Designing a minibinder against a Panacea domain protein

The target is a bacterial antitoxin SocA-like Panacea domain-containing protein, or possibly one domain of it: MAYDARSVANELVRIAGAKGRTLTNMQLQKLVYIAHGYSLAILQKPLIKQIVEAWRYGPVVPDLYHALRQYGNGVVNSPINILPAEELSETDKALLASVESAYGRFTGPQLSTMTHREGTPWREVYRPNAFFNNDVIPDSLIKEHYVRLLNERAGIVPA

The starting design is a 64-residue minibinder: MTREERIVLRGIERLSREIRRQGRIDEEIKREIVRVMRLAYSIRITSPELYRAVRRFLLQLISP

Folding the sequences together gives this model.
Amino acid sequence: MAYDARSVANELVRIAGAKGRTLTNMQLQKLVYIAHGYSLAILQKPLIKQIVEAWRYGPVVPDLYHALRQYGNGVVNSPINILPAEELSETDKALLASVESAYGRFTGPQLSTMTHREGTPWREVYRPNAFFNNDVIPDSLIKEHYVRLLNERAGIVPA
Amino acid sequence: MTREERIVLRGIERLSREIRRQGRIDEEIKREIVRVMRLAYSIRITSPELYRAVRRFLLQLISP
């Protein structure tokens, strides 16, 4: 079952906070997108119910972008109000904990670079000479990319 | 060791072996990952070591 992207963002803030860490607006935007990719690839379902668009500097979930504008470049230090409140499954929480551990150590700009370079779903969709730069990045392209990343890493999985 | 603990431990070992052998994740591997994740969470209070082991496995799988 897919969730509001804001519910996923709130869980990531909570996970980081439990470790004494904070997440910036940009980190949170990219971590939600990355988590959605791994949910498609591993759990075989979308994590977020909102669409992902290809903007000039990378993939964006527009509803989350607007919800986080108040923080600018700063730390997201309080829950986003969502009605009705959603309870994420334990499997989804475990995935988010792993994504936060693997990717939460990178800065927002580093995460942005990872998600909008050559060979990414963003690059497949993004049209650099168009005036309307908000095309949808289909979940199928996102899934394909994150399955590819998992397969590239498969030969180094220890016991 | 309880039954749930054995399933989690053997699950990690089997997953690691199969992923390495195949060089990819297929549908059966994905289903087993989800099953092992659910069990590990349910026993996290009594068997925190096994929960951490599943977390480490998943972290290694997705780390850049």
């Amino acid at each position: 079952m897919a969730y509001d992207a804001r519910s996923v963002a709130n869980e990531l803030v909570r996970i980081a906070g439990a470790k004494g860490r904070t997440l910036t607006n940009m980190q949170l935007q990219k971590l939600v997108y990355i988590a959605h990719g791994y949910s498609l690839a591993i759990l075989q379902k979308p994590l977020i119910k909102q669409i992902v668009e290809a903007w000039r500097y990378g993939p964006v979930v527009p509803d989350l972008y607007h919800a986080l504008r108040q923080y600018g470049n700063g730390v997201v230090n309080s829950p986003i109000n969502i009605l009705p409140a959603e309870e994420l499954s334990e499997t989804d929480k475990a995935l988010l904990a792993s994504v936060e551990s693997a990717y939460g150590r990178f800065t927002g700009p580093q995460l942005s670079t990872m998600t909008h370079r050559e060979g990414t779903p963003w690059r497949e969709v993004y049209r650099p000479n168009a005036f309307f730069n908000n095309d949808v990045i289909p979940d199928s392209l996102i899934k394909e990319h994150y399955v590819r990343l998992l397969n590239e890493r498969a030969g180094i999985v220890p016991a | 060791m309880t039954r749930e603990e054995r399933i989690v431990l053997r699950g990690i070992e089997r997953l690691s072996r199969e992923i390495r052998r195949q060089g990819r994740i297929d549908e059966e591997i994905k289903r087993e990952i989800v099953r092992v994740m659910r069990l590990a969470y349910s026993i996290r209070i009594t068997s925190p070591e096994l929960y951490r082991a599943v977390r480490r496995f998943l972290l290694q799988l997705i780390s850049p």

All structures and outcomes here are computed rather than measured, so real binding may differ.

The binder has three helices. Helix 1 and the following loop lie against the target's C-terminal stretch. On helix 2, V34 and M37 meet target L43, and R38 hydrogen-bonds to target T91. Helix 3 places L58, L59 and I62 along the target helix bearing S98 and A102. Each design is made from the current lead, the best so far, and its mutations carry forward only if it takes the lead. Mutated positions are always the binder's.

1. The first mutation is L to D at position 61, on helix 3, where leucine grazes target L150, R153 and V157. It is predicted to weaken binding greatly. No reliable pose emerges, possibly because a charged carboxylate is costly to place in these largely nonpolar surroundings.

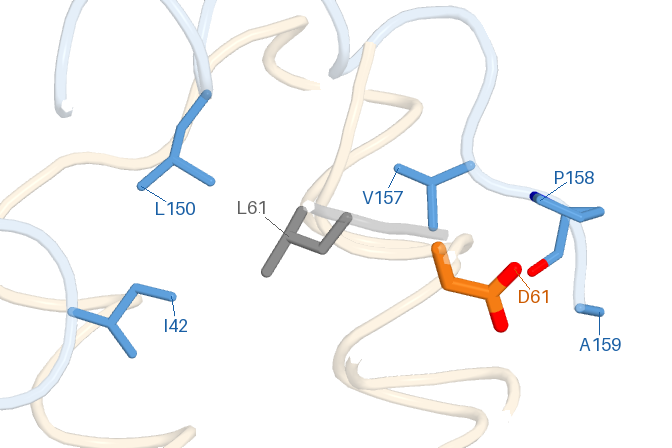
L to D at position 61, overlaid on the earlier pose, with the old side chain gray, the new one orange and target I42, L150, V157, P158 and A159 blue. Dashes in these pictures mark polar contacts in a single prediction; the text follows the consensus of the predictions, so the two can differ.

2. In the loop before helix 2, I25 rests on target L150 and hydrogen-bonds through its backbone to target N151. With I to F at position 25, predicted binding is about the same. Phenylalanine keeps both contacts, suggesting that there is room for a ring but little to gain from it.

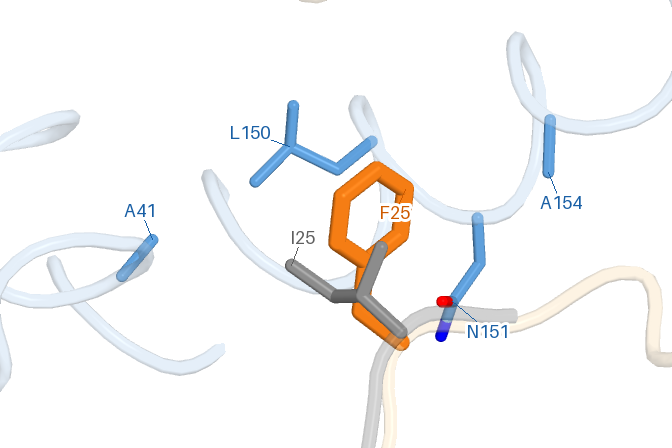
I to F at position 25, with target A41, L150, N151 and A154.

3. L to V at position 61 shortens the leucine lying near target L150, R153 and V157. This is predicted to weaken binding. Valine still brushes the first two but misses target V157, so it may be too short for the site.

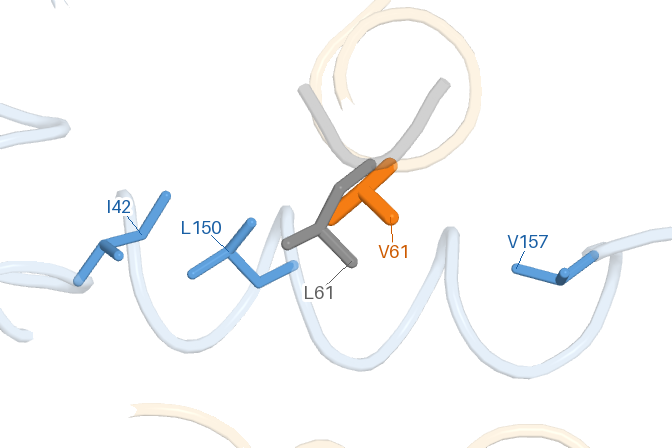
L to V at position 61, with target I42, L150 and V157.

4. R to I at position 38 replaces the helix 2 arginine that hydrogen-bonds to target T91. Weaker binding is predicted. Isoleucine only skims that threonine, and its side chain cannot form a hydrogen bond, which probably accounts for the cost.

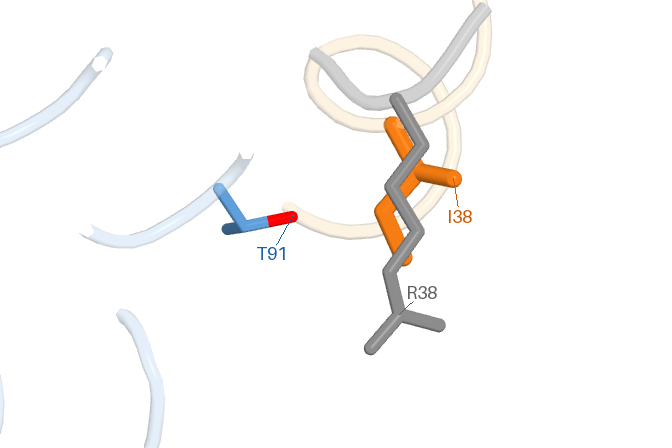
R to I at position 38, with target T91.

5. This design pairs G to I at position 23 with V to N at position 34. The loop glycine lightly touches target N151 and A154, while the helix 2 valine sits against target L43. The pair is predicted to weaken binding sharply, and the binder cannot be placed with confidence. Bulk in the loop or the loss of a nonpolar contact could be responsible, but the effects cannot be separated.

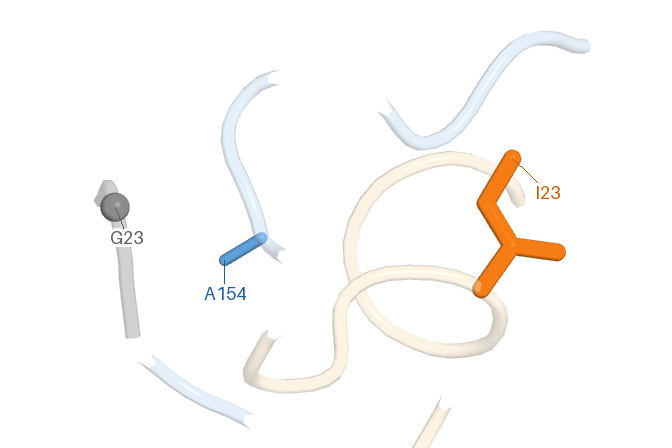
G to I at position 23, overlaid on the earlier pose, with target A154.

6. S to T at position 63 alters the binder's tail, where the serine backbone hydrogen-bonds to target R153. The mutation is predicted to strengthen binding, and this design becomes the current lead. Threonine lacks that bond and makes only glancing contact with target A102, R105 and R153, so the contacts do not readily explain the gain.

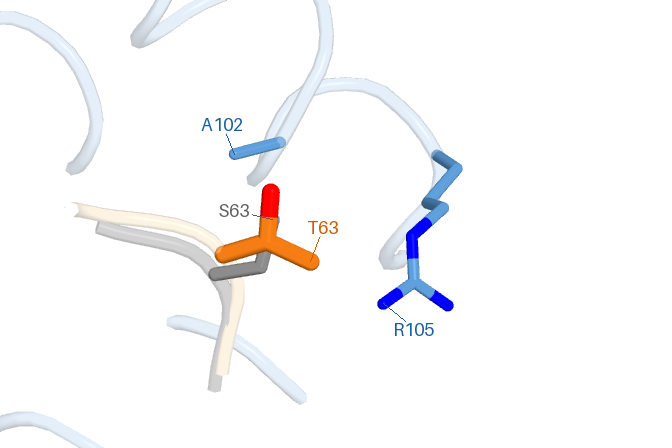
S to T at position 63, with target A102 and R105.

7. Next is E to P at position 27, near the start of helix 2, where glutamate now only grazes target Q44. It is predicted to strengthen binding greatly, and P27 joins T63 in the current lead. Proline has no stable target contact, but the binder shifts. Binder I25 gains contact with target A154, K30 with target V147 and V34 with target Q44, while I25 loses its bond to target N151 and K30 leaves target A41 and Q44. Proline often suits a helix's first turn, and may act indirectly by stiffening this junction.

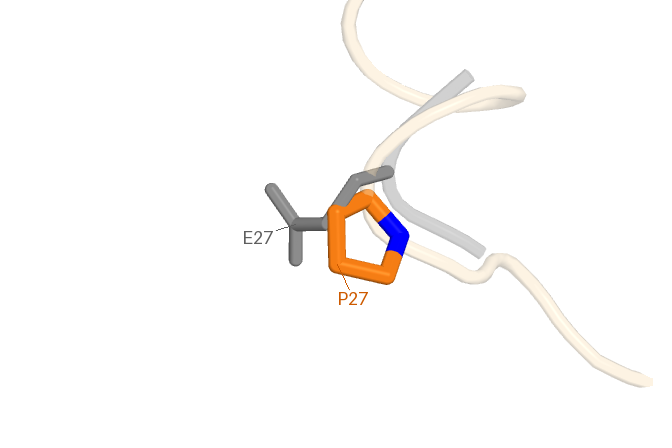
E to P at position 27, with the old binder overlaid on the new pose and no target residue near enough to draw.

8. M to G at position 37 removes a helix 2 side chain nestled against target I42 and L43. Predicted binding is much weaker, with no dependable pose. Glycine probably both uncovers this hydrophobic patch and loosens the helix.

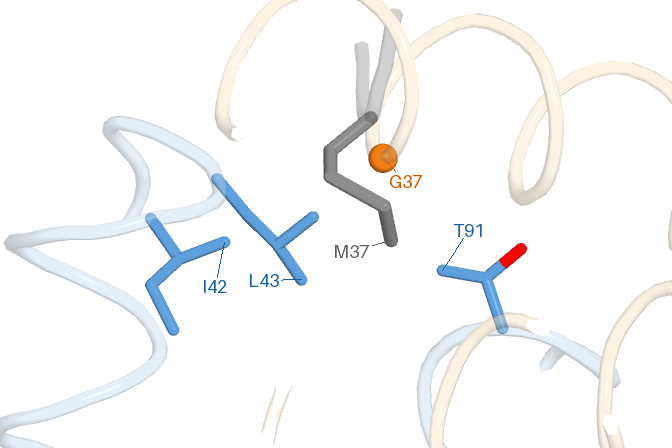
M to G at position 37, overlaid on the earlier pose, with target I42, L43 and T91.

9. In the shifted pose, binder L61 lightly touches target I42, L150 and R153. L to I at position 61 leaves predicted binding essentially unchanged, so leucine stays. Isoleucine settles against target I42 and L150. It branches near the backbone as valine does, which suggests that valine's difficulty is size, although that test precedes the shift.

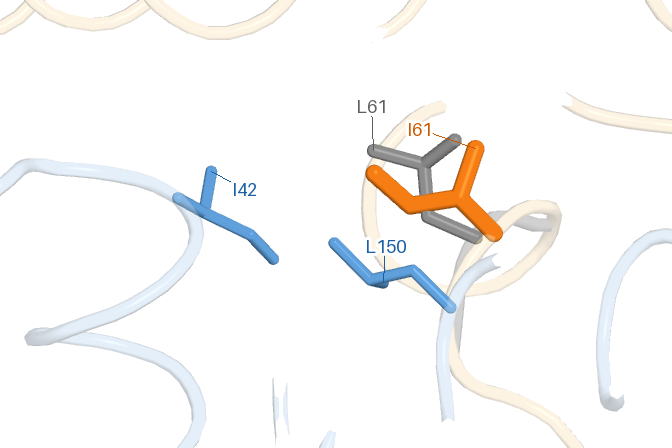
L to I at position 61, with target I42 and L150.

10. L to P at position 58 changes a helix 3 residue lodged among target I42, A94 and L95. This is predicted to weaken binding severely, and the pose becomes uncertain. Within a helix, proline breaks backbone hydrogen bonding, so it probably distorts helix 3 as well as giving up leucine's packing.

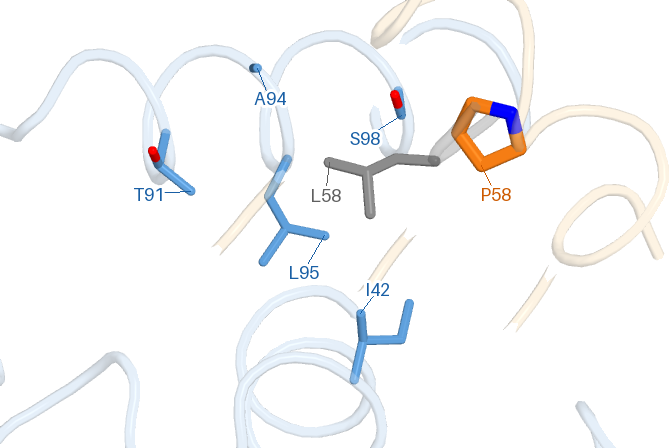
L to P at position 58, with target I42, T91, A94, L95 and S98.

11. L to T at position 61 again replaces the leucine bordering target I42, L150 and R153. Much weaker binding is predicted. Threonine brushes target I42 and L150, and binder R38 loses the hydrogen bond it makes in the current lead to the backbone of target L43. Taken together, the substitutions suggest that position 61 needs a nonpolar side chain of leucine's size.

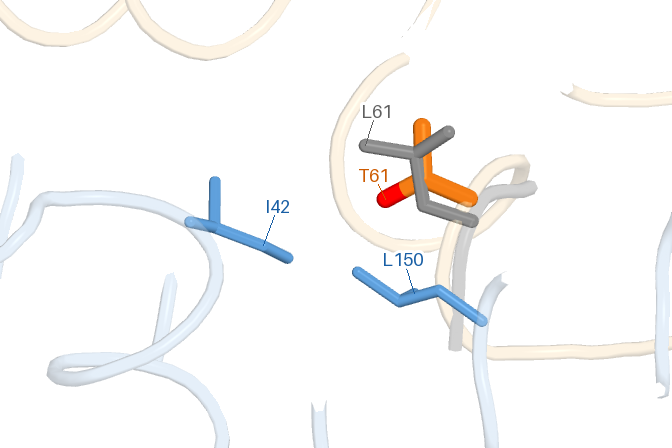
L to T at position 61, with target I42 and L150.

12. On helix 3, R55 lies against target A97 and its backbone hydrogen-bonds to target S98. R to F at position 55 is predicted to weaken binding greatly. The ring instead contacts target I42, L43, T91 and A94. Binder K30 loses target V147, M37 loses target I42, and R38 loses its bond to target L43. Phenylalanine may be competing for the patch that helix 2 occupies.

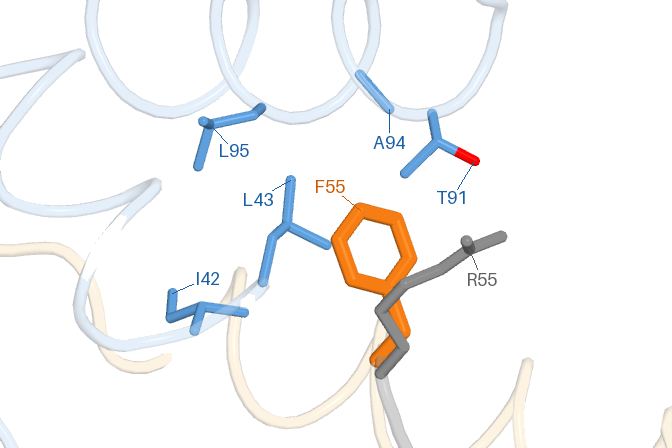
R to F at position 55, with the old binder overlaid on the new pose, beside target I42, L43, T91, A94 and L95.

13. I to F at position 33 enlarges a helix 2 residue that just reaches target I42. The mutation is predicted to weaken binding. The ring presses on target I42, and binder I62 gains backbone hydrogen bonds to target Y38 and R153. However, binder K30, R38 and Y51 lose their respective contacts with target V147, L43 and K93. The added bulk seems to improve local packing at the expense of the wider fit.

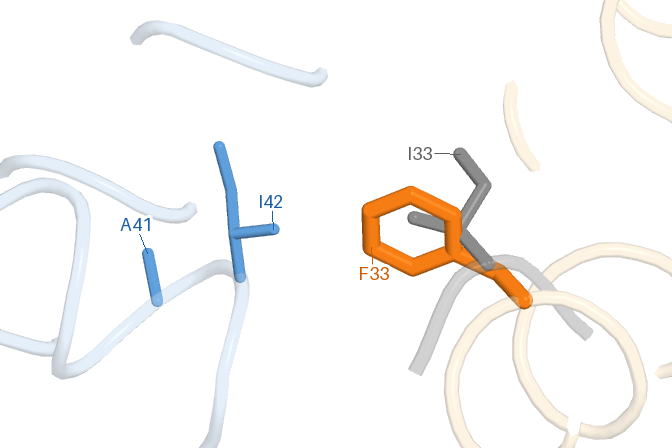
I to F at position 33, with target A41 and I42.

14. Two helix 2 mutations come together, K to L at position 30 and Y to L at position 41. The lysine rests on target V147, while the tyrosine contacts target K45, T91 and D92 and hydrogen-bonds to the backbone of target M1. The pair is predicted to strengthen binding, and both enter the current lead. L30 keeps target V147, L41 fits against target L43, K45 and T91, and binder L61 closes onto target I42. Leucine may suit these partly nonpolar sites better, though this design alone cannot divide the credit.

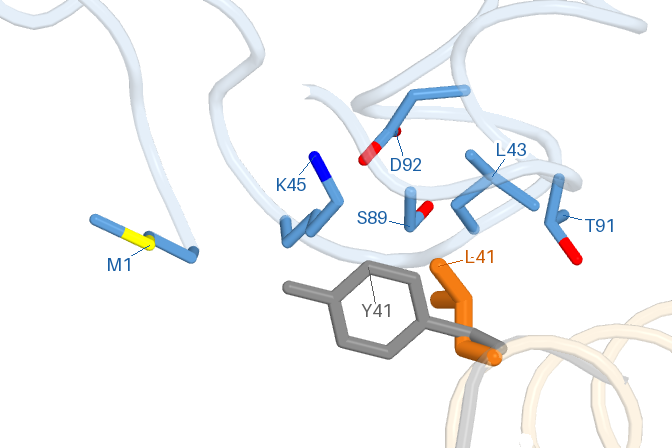
Y to L at position 41, with target M1, L43, K45, S89, T91 and D92.

15. G to A at position 23 adds a methyl group to the loop residue whose backbone now hydrogen-bonds to target R153. Predicted binding holds steady, and glycine stays. Alanine forms a bond between its own backbone and that of target G155, apparently an even trade.

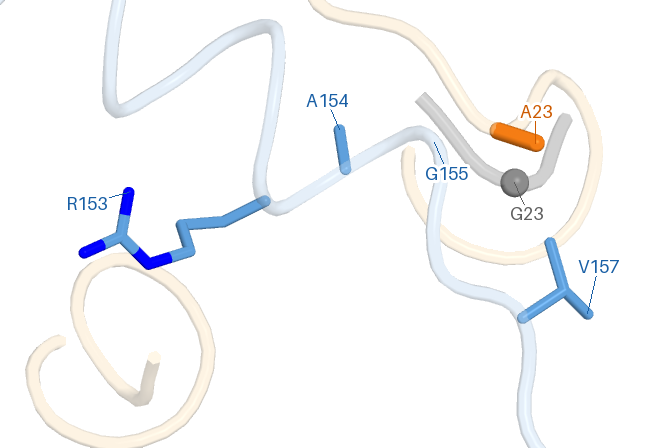
G to A at position 23, with target R153, A154, G155 and V157.

16. This design combines L to F at position 41 with I to S at position 62. The leucine contacts target L43, K45 and T91, and the helix 3 isoleucine sits among target Y38, S98, V99 and A102. Binding is predicted to weaken drastically, with no trustworthy pose. Small, polar serine plausibly leaves a hydrophobic site unfilled, but the ring at position 41 may also contribute.

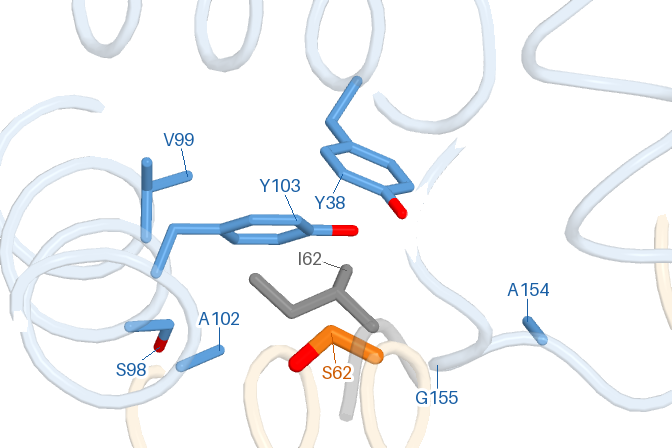
I to S at position 62, overlaid on the earlier pose, with target Y38, S98, V99, A102, Y103, A154 and G155.

17. L to Y at position 41 restores the original residue in place of the leucine touching target L43, K45 and T91. This is predicted to weaken binding greatly. The pose shifts, with tyrosine against target E90 and A94. Binder I19 gains target A154 and I62 gains a backbone bond to target Y38, but binder L30, V34 and M37 lose target V147, Q44 and I42, respectively. Leucine at 41 therefore matters when L30 is present, perhaps because a large ring unseats helix 2.

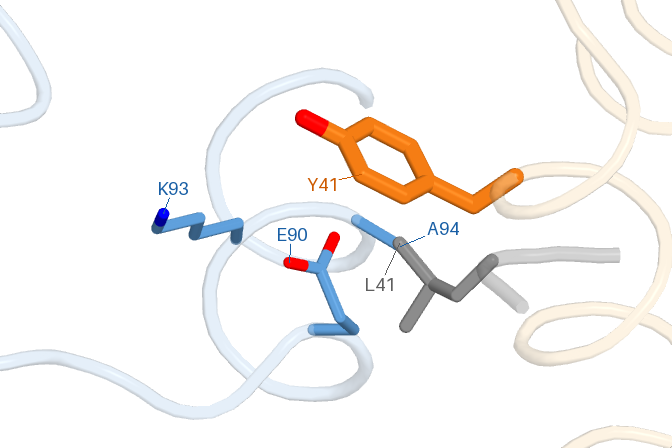
L to Y at position 41, with the old binder overlaid on the new pose, beside target E90, K93 and A94.

18. D to E at position 26 lengthens a loop residue in faint contact with target N151. Little changes in predicted binding, and aspartate stays. Glutamate finds no lasting partner, while binder I62 gains a backbone bond to target Y38. Position 26 appears peripheral to the interface.

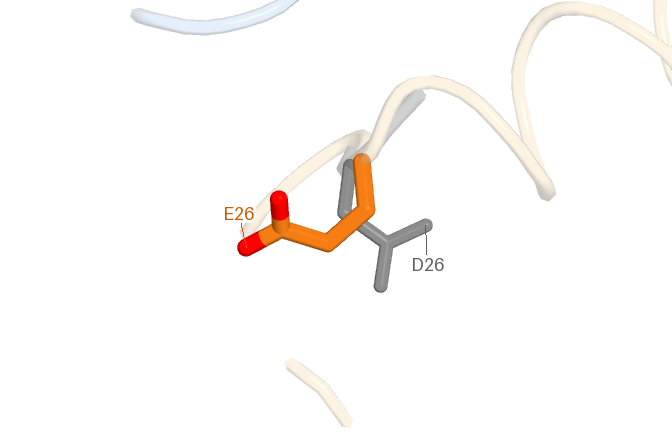
D to E at position 26, with no target residue near enough to draw.

19. V to E at position 34 accompanies R to K at position 55. The valine lies against target Q44, and the arginine touches target A97 and bonds through its backbone to target S98. Predicted binding is about level, so neither mutation is kept. E34 retains target Q44, and K55 preserves arginine's contacts while adding target A94, probably because it is similarly long and flexible. Binder R38 loses its bond to target L43, suggesting that this bond is not indispensable.

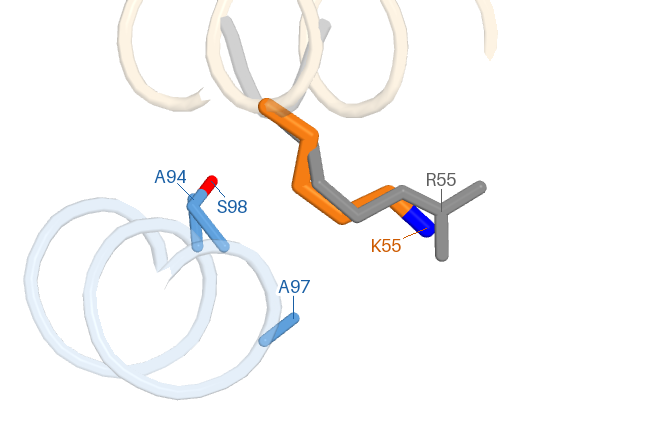
R to K at position 55, with target A94, A97 and S98.

The best overall is design 14, which carries E to P at position 27, K to L at position 30, Y to L at position 41 and S to T at position 63. It is predicted to bind far more strongly than the start, with a confidently modelled interface.

Its sequence is: MTREERIVLRGIERLSREIRRQGRIDPEILREIVRVMRLALSIRITSPELYRAVRRFLLQLITP

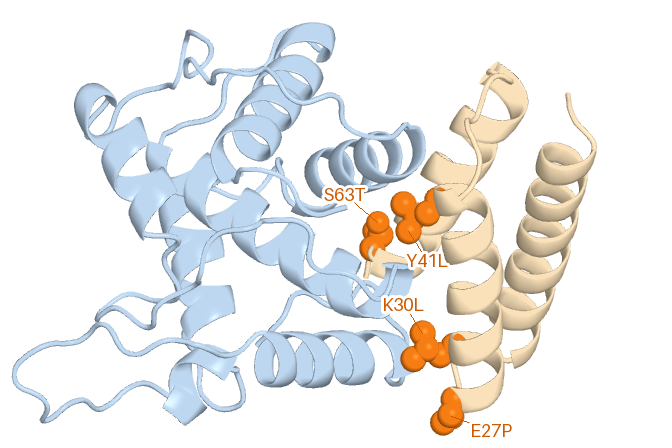
The final complex, with the target pale blue, the binder pale orange and the side chains that differ from the start as orange spheres.

For this target, the predictions favor a largely aliphatic face across binder helices 2 and 3. M37 and L41 cover the patch around target I42 and L43, L58 reaches target I42, A94 and L95, and I62 sits by target Y38, V99 and A102. Position 61 suits leucine or isoleucine. Further along, binder I25 and L30 meet target L150 and V147, and position 25 also accepts phenylalanine.

Around that face, the predictions favor arginine over isoleucine at position 38, where it can hydrogen-bond to the backbone of target L43 and Q44, and a long, positively charged residue at 55. Proline at 27 and threonine at 63 help despite little direct contact. The changes to avoid are short or polar side chains at 61, aromatic rings at 33, 41 and 55, and helix breakers at the packing positions 37 and 58.